The target was a GxxExxY protein from Bacteroidota.

Target sequence: MKTENKIQYLTYLDVRIYDQHLMLIEAKGYSEHERPGVPKLVPAHQIGHRSKERILELDFINQPVGDSKKEKVTFDIKIVIDLGKLPDNLMGVKVIAEENADIILI

Starting nanobody, with both chains numbered sequentially: DVQLVESGGGLVQPGGSLRLSCAYSGSVGNKVIFDWYRQAPGKERELVAGIARNDRTGADSTNYADSVKGRFTISRDSAKNTVYLQMNSLKPEDTAVYYCNALVLRPGETYNYWGQGTQVTVSS

The predicted pose of the binder on its target:
Amino acid sequence: MKTENKIQYLTYLDVRIYDQHLMLIEAKGYSEHERPGVPKLVPAHQIGHRSKERILELDFINQPVGDSKKEKVTFDIKIVIDLGKLPDNLMGVKVIAEENADIILI
Amino acid sequence: DVQLVESGGGLVQPGGSLRLSCAYSGSVGNKVIFDWYRQAPGKERELVAGIARNDRTGADSTNYADSVKGRFTISRDSAKNTVYLQMNSLKPEDTAVYYCNALVLRPGETYNYWGQGTQVTVSS
């Protein structure tokens, strides 16, 4: 999935480890002028591939559904990731919206 | 800007112990990861141990390279602005330059700071 439809503002971020092997990520945000759609958290690509593997970086994006007019839209997403599929050295998660970002250390 | 200064390196016999210190100055804020890395001649720099404060619990989270687990302990004294690496049961394979690293996390950008390193030599 491409990151071209970033959600404008991140307003809430929570990251929890559950059962010692699952990472639960909850993010909320809004866009002032956007079509309604499906929010997603997708790995960010970085120039030079410089992810430090200490922080999982995720773009907060909207995948629009249909041809609705642009309006103020709120988004809420929860995802679960198997820690066994992630680098062993992660200590945090960063979620990146268009206008801001937030970081949770785990 | 953040400045990191390592100390405590030296020459030690196999089986010995050393305690490395990393004094930091400047504002690191409350979202920072401190790591110790090491680099032996002809090898790539490798992560040895890391410490960060868990945002939900306030407790320290640590991790270690497999090669040092049970022998090395990372710790932090925030009142003294210092991170420590206690190295016990040292082996010749631990010989390297040890570097302190701070990854300062800001919402828009992360900042990576390195010390200049301290030599640890484990030899008979």

Every structure and effect here was computed, and none was confirmed by experiment.

## Mutant 1: positions 33 and 56

We began with two binder edits, Ile33 to Arg and Arg56 to Thr. Ile33, in CDR1, nestled against the target's Arg54, Ile55, Met91 and Leu105. Arg56, in CDR2, formed a salt bridge with target Asp14 and lay against target Arg16.

Placed in the reference, at this point the starting design, the pair shifted predicted binding very unfavorably, and no reliable complex emerged. A charge in that largely hydrophobic patch was a plausible culprit, though either edit could have contributed.

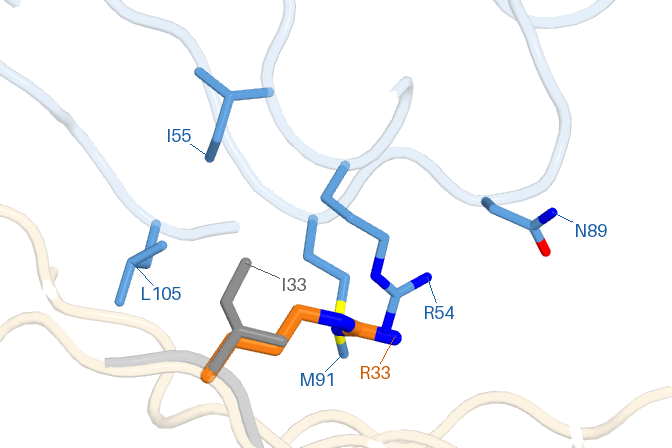
Ile33 to Arg, overlaid on the earlier pose near target Arg54, Ile55, Met91 and Leu105, with the old side chain gray, the new one orange and target residues blue. These views use one predicted model apiece and draw its polar contacts as dashes; the text counts only contacts that most of the models share.

## Mutant 2: positions 31 and 112

Next came Lys31 to Ser and Asn112 to Thr. Lys31, in CDR1, hydrogen-bonded to the backbone of target Ile103, while Asn112, in CDR3, had no lasting partner.

The predicted consequence was greatly weakened binding, with the placement uncertain. Serine may have been too short to reach that backbone, but neither edit was tested alone.

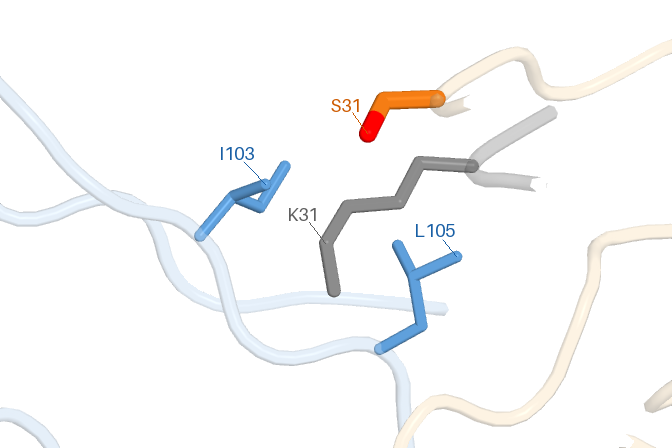
Lys31 to Ser, with target Ile103 and Leu105.

## Mutant 3: position 33

Here the only edit was Ile33 to Lys, at the residue covering target Ile55, Met91 and Leu105.

Swap in lysine, and the prediction was a far weaker binder with no dependable docking. Burying a charge among hydrophobic side chains costs it its water, and the positive target Arg54 nearby probably added repulsion.

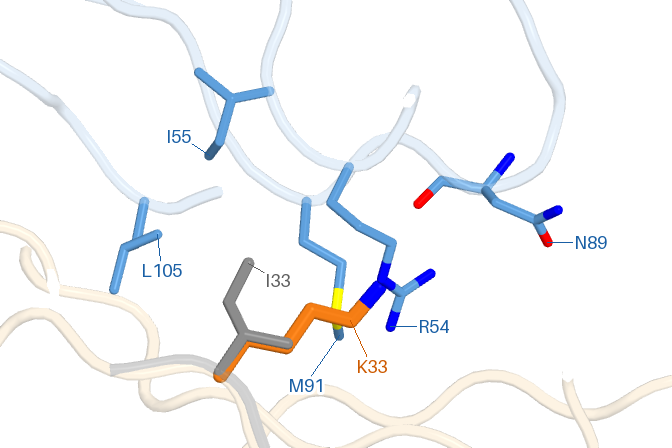
Ile33 to Lys, overlaid on the earlier pose by target Arg54, Ile55, Met91 and Leu105.

## Mutant 4: positions 50 and 56

This mutant combined Gly50 to Met with Arg56 to Gln. Gly50, in CDR2, grazed target Arg54 and Met91, and Arg56 paired with target Asp14.

Relative to the reference, the edits sharply weakened the predicted association, leaving the arrangement unresolved. Crowding at position 50, the lost charge pair, or both might have been responsible.

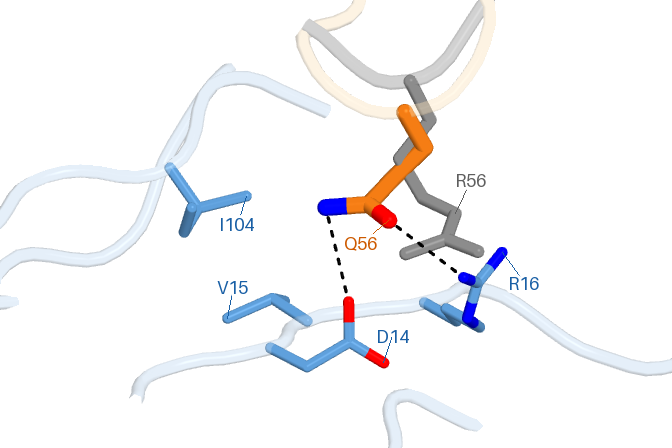
Arg56 to Gln, with target Asp14, Val15, Arg16 and Ile104.

## Mutant 5: positions 52, 53 and 55

Three CDR2 edits came together: Ala52 to Gly, Arg53 to Pro and Asp55 to Glu. Ala52 rested on target Met91, and Arg53 brushed target Leu105. Asp55 lay against that leucine and hydrogen-bonded to its backbone, partly through its own backbone.

Scoring the trio suggested much poorer binding, without a trustworthy structure. Glycine loosens a chain, proline constrains it and glutamate reaches farther than aspartate, so any of them could have upset the loop's fit.

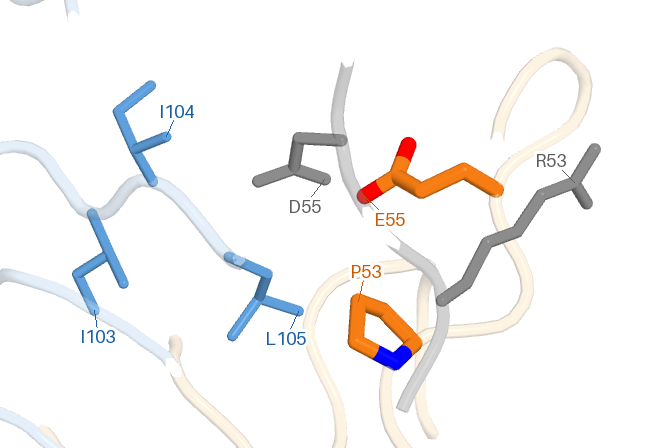
Asp55 to Glu and Arg53 to Pro, overlaid on the earlier pose by target Ile103, Ile104 and Leu105.

## Mutant 6: positions 56 and 105

We then had Arg56 to Ala and Leu105 to Ile. Arg56 bridged to target Asp14, while the binder's Leu105, in CDR3, sat against the target's Ile55, Ile103 and Leu105.

The predicted effect on binding was negative, and the docking was unclear. Alanine could not form the bridge, and isoleucine's earlier branch may have fitted less well. The two effects could not be separated.

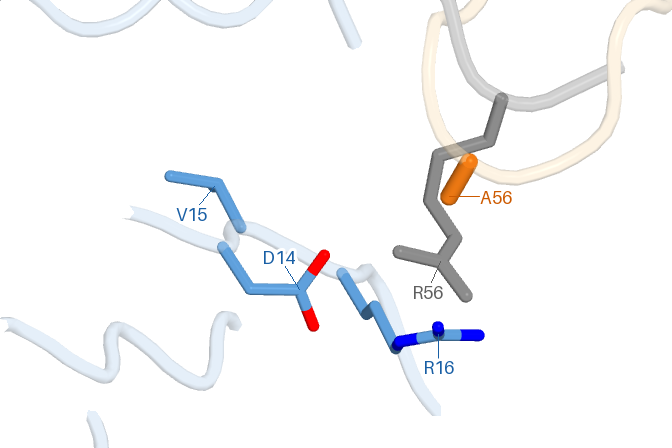
Arg56 to Ala, with target Asp14, Val15 and Arg16.

## Mutant 7: position 112

The edit here was Asn112 to Asp, at a CDR3 residue with no persistent target contact.

Placed in the reference, it shifted predicted binding favorably. Asp112 formed a salt bridge with target Arg50, and binder Leu103 settled against target Ser51. Aspartate has nearly asparagine's shape, so the added charge was the likely benefit. This mutant became the reference.

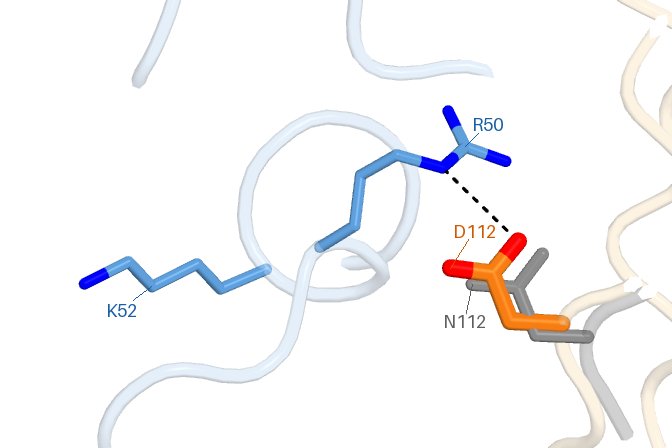
Asn112 to Asp, with target Arg50 and Lys52.

## Mutant 8: position 50

Gly50 to Phe put an aromatic ring where the binder had only skimmed target Arg54 and Met91.

The computed consequence was severely weakened binding, and no convincing complex formed. Together with the earlier methionine, this suggested that there was little room for a bulky side chain here.

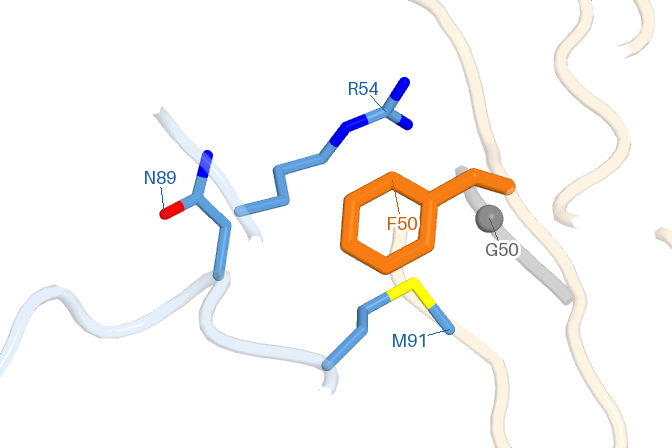
Gly50 to Phe, with target Arg54, Asn89 and Met91.

## Mutant 9: position 55

Asp55 to Leu replaced the residue that hydrogen-bonded to the backbone of target Leu105.

With leucine swapped in, the nanobody ended up a far weaker binder in the prediction, its position in doubt. Leucine's side chain cannot hydrogen-bond, and a short polar group may have been needed to hold this loop against the target's strand.

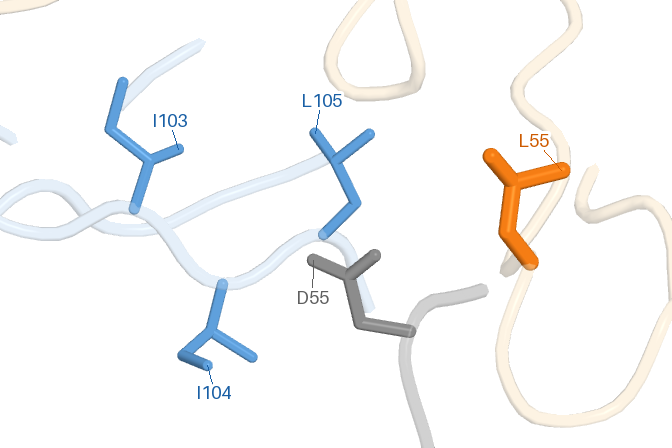
Asp55 to Leu, overlaid on the earlier pose by target Ile103, Ile104 and Leu105.

## Mutant 10: positions 32, 33 and 53

This mutant carried Val32 to Leu, Ile33 to Val and Arg53 to Gln. Val32 and Arg53 made only glancing contact with target Leu105, whereas Ile33 sat squarely on the hydrophobic patch.

Relative to the reference, these edits greatly weakened the modelled association and gave no reliable placement. Valine, one carbon smaller, may have underfilled the patch, although the other edits could also have mattered.

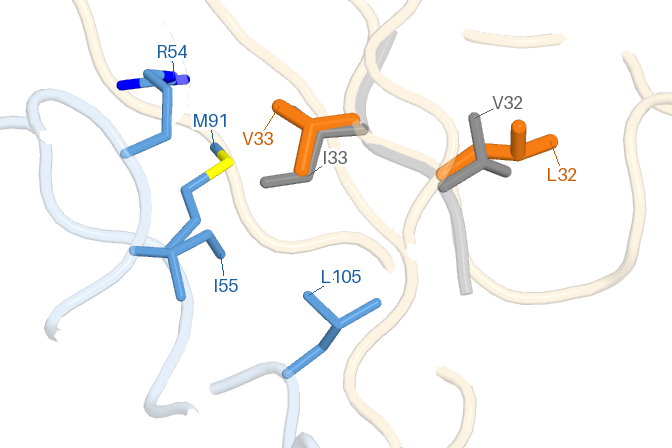
Ile33 to Val and Val32 to Leu, with target Arg54, Ile55, Met91 and Leu105.

## Mutant 11: positions 30, 53 and 103

Next were Asn30 to Asp, Arg53 to Lys and Leu103 to Gln. Asn30, in CDR1, had no regular partner, and Arg53 brushed target Leu105. The binder's Leu103, in CDR3, leaned on target Ser51 and Arg54.

Scoring this set suggested better binding, and all three edits entered the reference. Asp30 still had no partner, Lys53 kept the light touch, and Gln103 only grazed target Arg54. Glutamine might have suited those polar surroundings, but the contacts did not explain the gain or single out an edit.

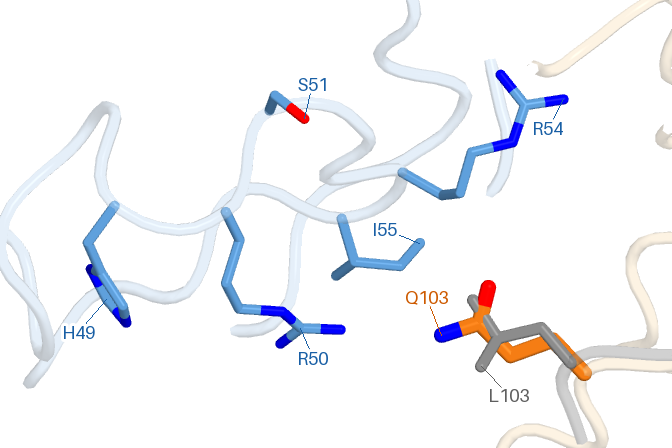
Leu103 to Gln, with target Arg50, Ser51, Arg54 and Ile55.

## Mutant 12: position 106

Arg106 to Gln removed a charge from a CDR3 residue in faint contact with target Lys94 and Ile103.

The predicted effect on binding was neutral. Glutamine made the same faint contacts, suggesting that the arginine had contributed little. The reference kept Arg106.

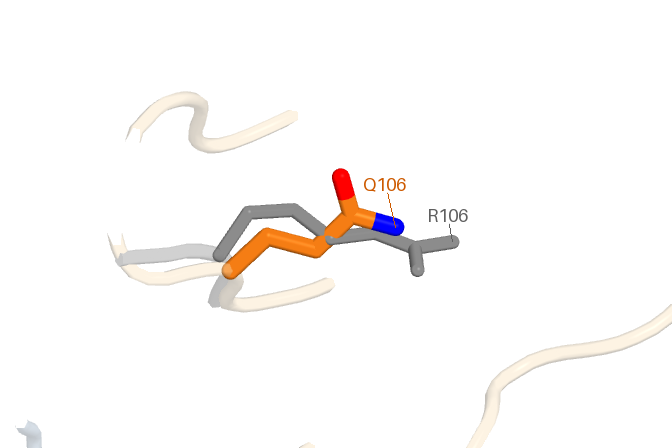
Arg106 to Gln, with no target residue close enough to be drawn.

## Mutant 13: positions 35, 105 and 109

Here we had Asp35 to Arg, Leu105 to Phe and Glu109 to Asp. Asp35, in CDR1, formed a salt bridge with target Arg54. The binder's Leu105 touched target Ile55, Ile103 and Leu105, and Glu109, in CDR3, grazed target Lys94.

Placed in the reference, these edits shifted predicted binding very unfavorably, and the binder moved. Arg35 turned to target Glu53, Phe105 kept only target Ile103, and Asp109 lost touch. Binder Ile33, Leu47 and Ala52 lost contact with target Arg54, Asn89 and Met91, respectively. Salt bridges from binder Lys31 to target Asp102 and binder Arg56 to target Asp14 evidently did not compensate. Reversing the charge facing target Arg54 was a likely cause, though the bulkier ring could have shared the blame.

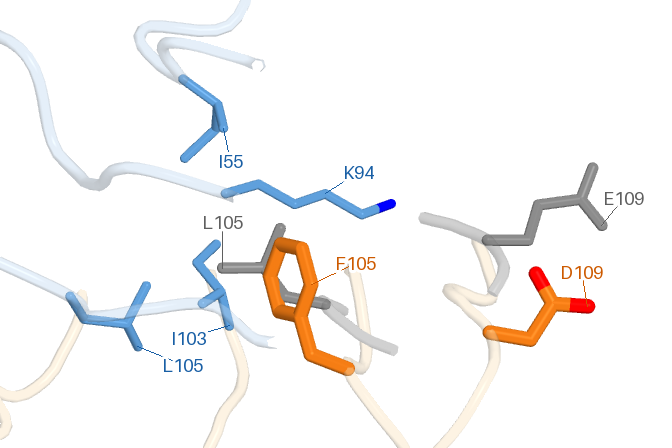
Leu105 to Phe and Glu109 to Asp, with target Ile55, Lys94, Ile103 and Leu105.

## Mutant 14: positions 33 and 54

Ile33 to Phe came with Asn54 to Phe. Ile33 occupied the hydrophobic patch, and Asn54, in CDR2, rested on target Ile106.

The predicted consequence was much weaker binding, with no credible docking. Either ring may have been too large, since a hydrophobic side chain also has to fit its space.

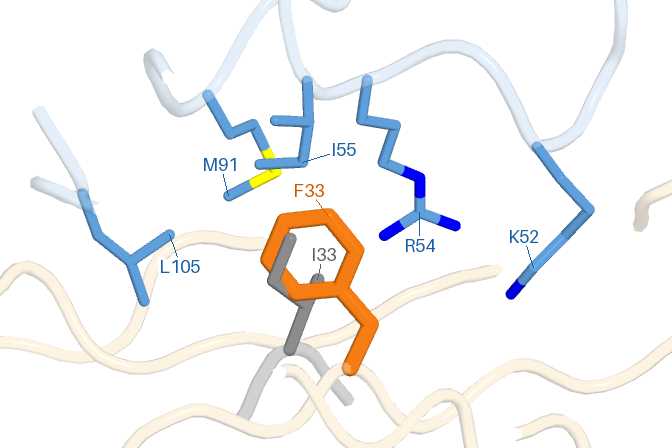
Ile33 to Phe, with target Arg54, Ile55, Met91 and Leu105.

## Mutant 15: positions 33 and 55

This mutant paired Ile33 to Val with Asp55 to Leu. Ile33 covered the patch around target Met91, while Asp55 lay against target Ile104 and Leu105 and bonded to the latter's backbone.

Swap in both, and the computed result was a far weaker binder, again without a settled position. Leucine at 55 had been very damaging by itself, so this told us little about the valine.

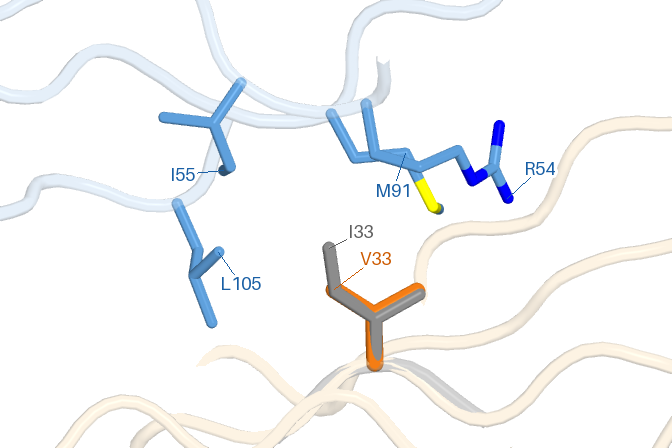
Ile33 to Val, overlaid on the earlier pose by target Arg54, Ile55, Met91 and Leu105.

## Mutant 16: positions 54, 106 and 107

The edits were Asn54 to Val, Arg106 to Trp and Pro107 to Tyr. Asn54 touched target Ile106, and Arg106 skimmed target Lys94 and Ile103. Pro107, in CDR3, sat on target Ala101 and hydrogen-bonded through its backbone to target Lys94.

Relative to the reference, the edits weakened the predicted association. Val54 kept its contact, but neither aromatic found a steady partner, and binder Leu105 lost target Ile55. Binder Gly108 picked up a backbone bond to target Lys94, and binder Arg56 bridged to target Asp14. Losing proline's rigidity may have rearranged CDR3, though no edit was isolated.

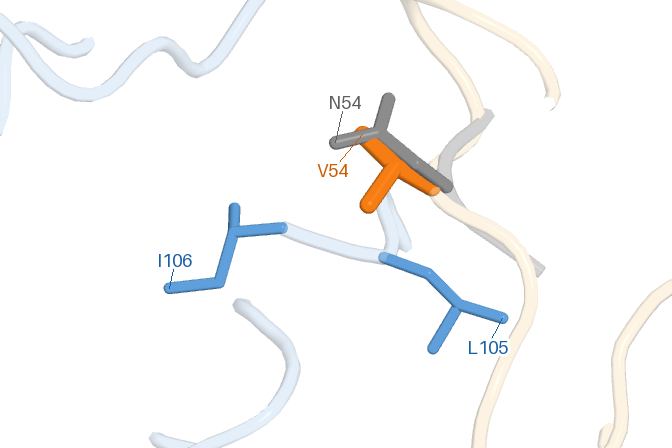
Asn54 to Val, with target Leu105 and Ile106.

## Mutant 17: positions 51, 55 and 56

Within CDR2 came Ile51 to Leu, Asp55 to Asn and Arg56 to Tyr. Ile51 grazed target Met91, and Asp55 held the backbone of target Leu105. In this reference, Arg56 lay against the like-charged target Arg16 without its earlier salt bridge.

Scoring them suggested essentially unchanged binding, so the reference stayed. Leu51 and Asn55 preserved the old contacts. Tyr56 hydrogen-bonded to target Asp14 and the backbone of target Val15, and nestled against Val15 and Ile104 there. Binder Lys31 gained a salt bridge to target Asp102, and binder Arg106 a backbone bond to target Lys94. Apparently position 55 needed shape and polarity more than charge, and position 56 could do without arginine.

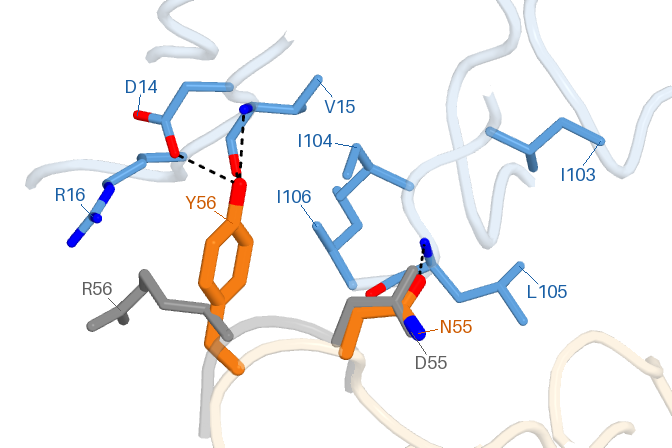
Asp55 to Asn and Arg56 to Tyr, with target Asp14, Val15, Arg16, Ile104 and Leu105.

## Mutant 18: positions 32 and 55

Val32 to Pro and Asp55 to Pro both altered residues beside target Leu105. Val32 brushed it, and Asp55 shared backbone hydrogen bonds with it.

The predicted effect on binding was strongly negative, with no dependable complex. Proline lacks a backbone amide hydrogen and restricts the chain, so it may have broken the pairing at 55 or distorted either loop.

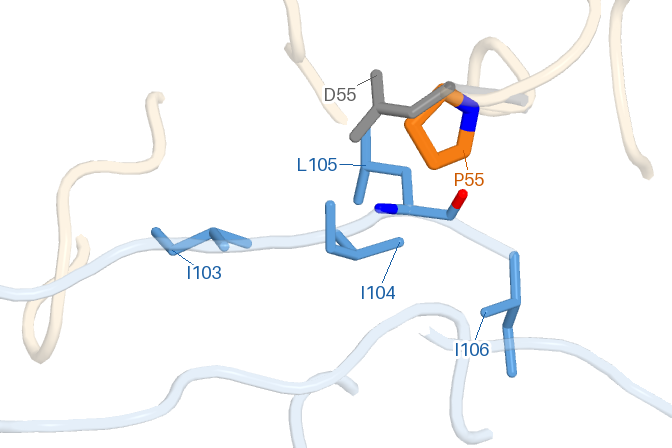
Asp55 to Pro, overlaid on the earlier pose by target Ile103, Ile104, Leu105 and Ile106.

## Mutant 19: positions 106 and 108

Arg106 to Gln returned, now with Gly108 to Lys. Both CDR3 residues lightly touched target Lys94, and Arg106 also brushed target Ile103.

Placed in the reference, the pair shifted predicted binding favorably and was kept. Gln106 retained its faint contacts, and Lys108 grazed target Lys94 and Glu99. Binder Lys31 came to rest on target Leu105, and binder Arg56 regained its bridge to target Asp14. Because Gln106 alone had been neutral, Lys108 probably drove the gain, perhaps with its help. Attraction to target Glu99 was plausible, though no salt bridge appeared there.

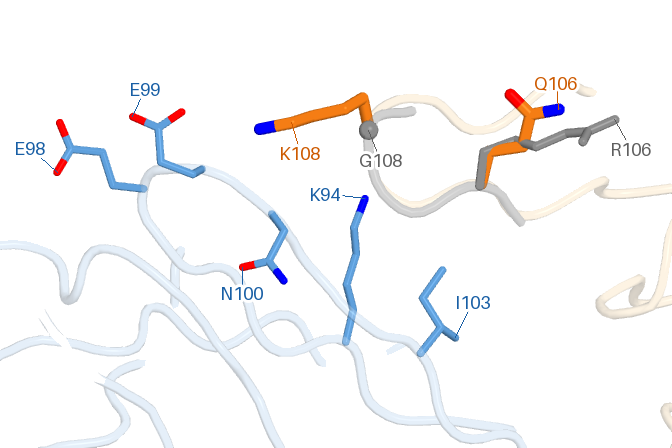
Arg106 to Gln and Gly108 to Lys, with target Lys94, Glu98, Glu99 and Ile103.

## What the predictions favored

That mutant was the best overall, with a confidently modelled interface and far better predicted binding than the start. It carried Asn30 to Asp, Arg53 to Lys, Leu103 to Gln, Arg106 to Gln, Gly108 to Lys and Asn112 to Asp.

Final sequence: DVQLVESGGGLVQPGGSLRLSCAYSGSVGDKVIFDWYRQAPGKERELVAGIAKNDRTGADSTNYADSVKGRFTISRDSAKNTVYLQMNSLKPEDTAVYYCNAQVLQPKETYDYWGQGTQVTVSS

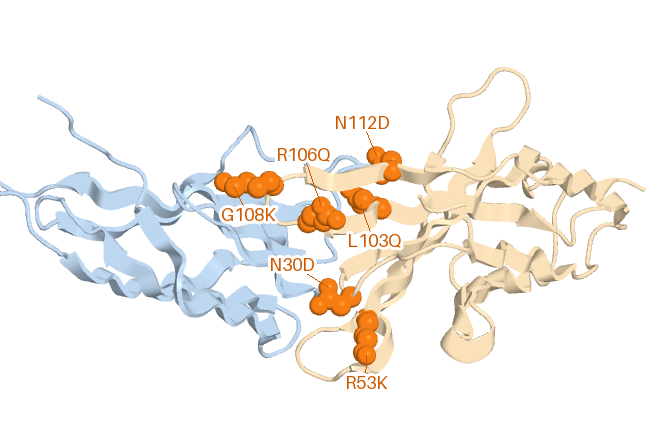
The whole final complex, with the target pale blue, the binder pale orange and side chains that differ from the start as orange spheres.

The predictions favored preserving the hydrophobic center, with binder Ile33 and Leu105 covering target Ile55 and Leu105, Ala52 on target Met91, and position 50 left as glycine. Target Arg54 was best met by binder Asp35, supported by framework Leu47 and Asn63.

Along the target's last strand and tip, they favored backbone hydrogen bonds: binder Lys31 to target Ile103, Asp or Asn at 55 to target Leu105, and Ser61 to target Ile106. Binder Arg56, or Tyr in one combination, suited the area around target Asp14, and Pro107 suited target Lys94 and Ala101.

The predicted gains came from polar or charged edits at the rim, including an acid at 112 near target Arg50, although that bridge was not among the final model's main contacts. The things to avoid were positive charge at 33, bulk at 50 and leucine at 55. On the weaker evidence of combined edits, so were resizing Ile33 or the binder's Leu105, reversing the charge at 35, and adding prolines to CDR1 or CDR2.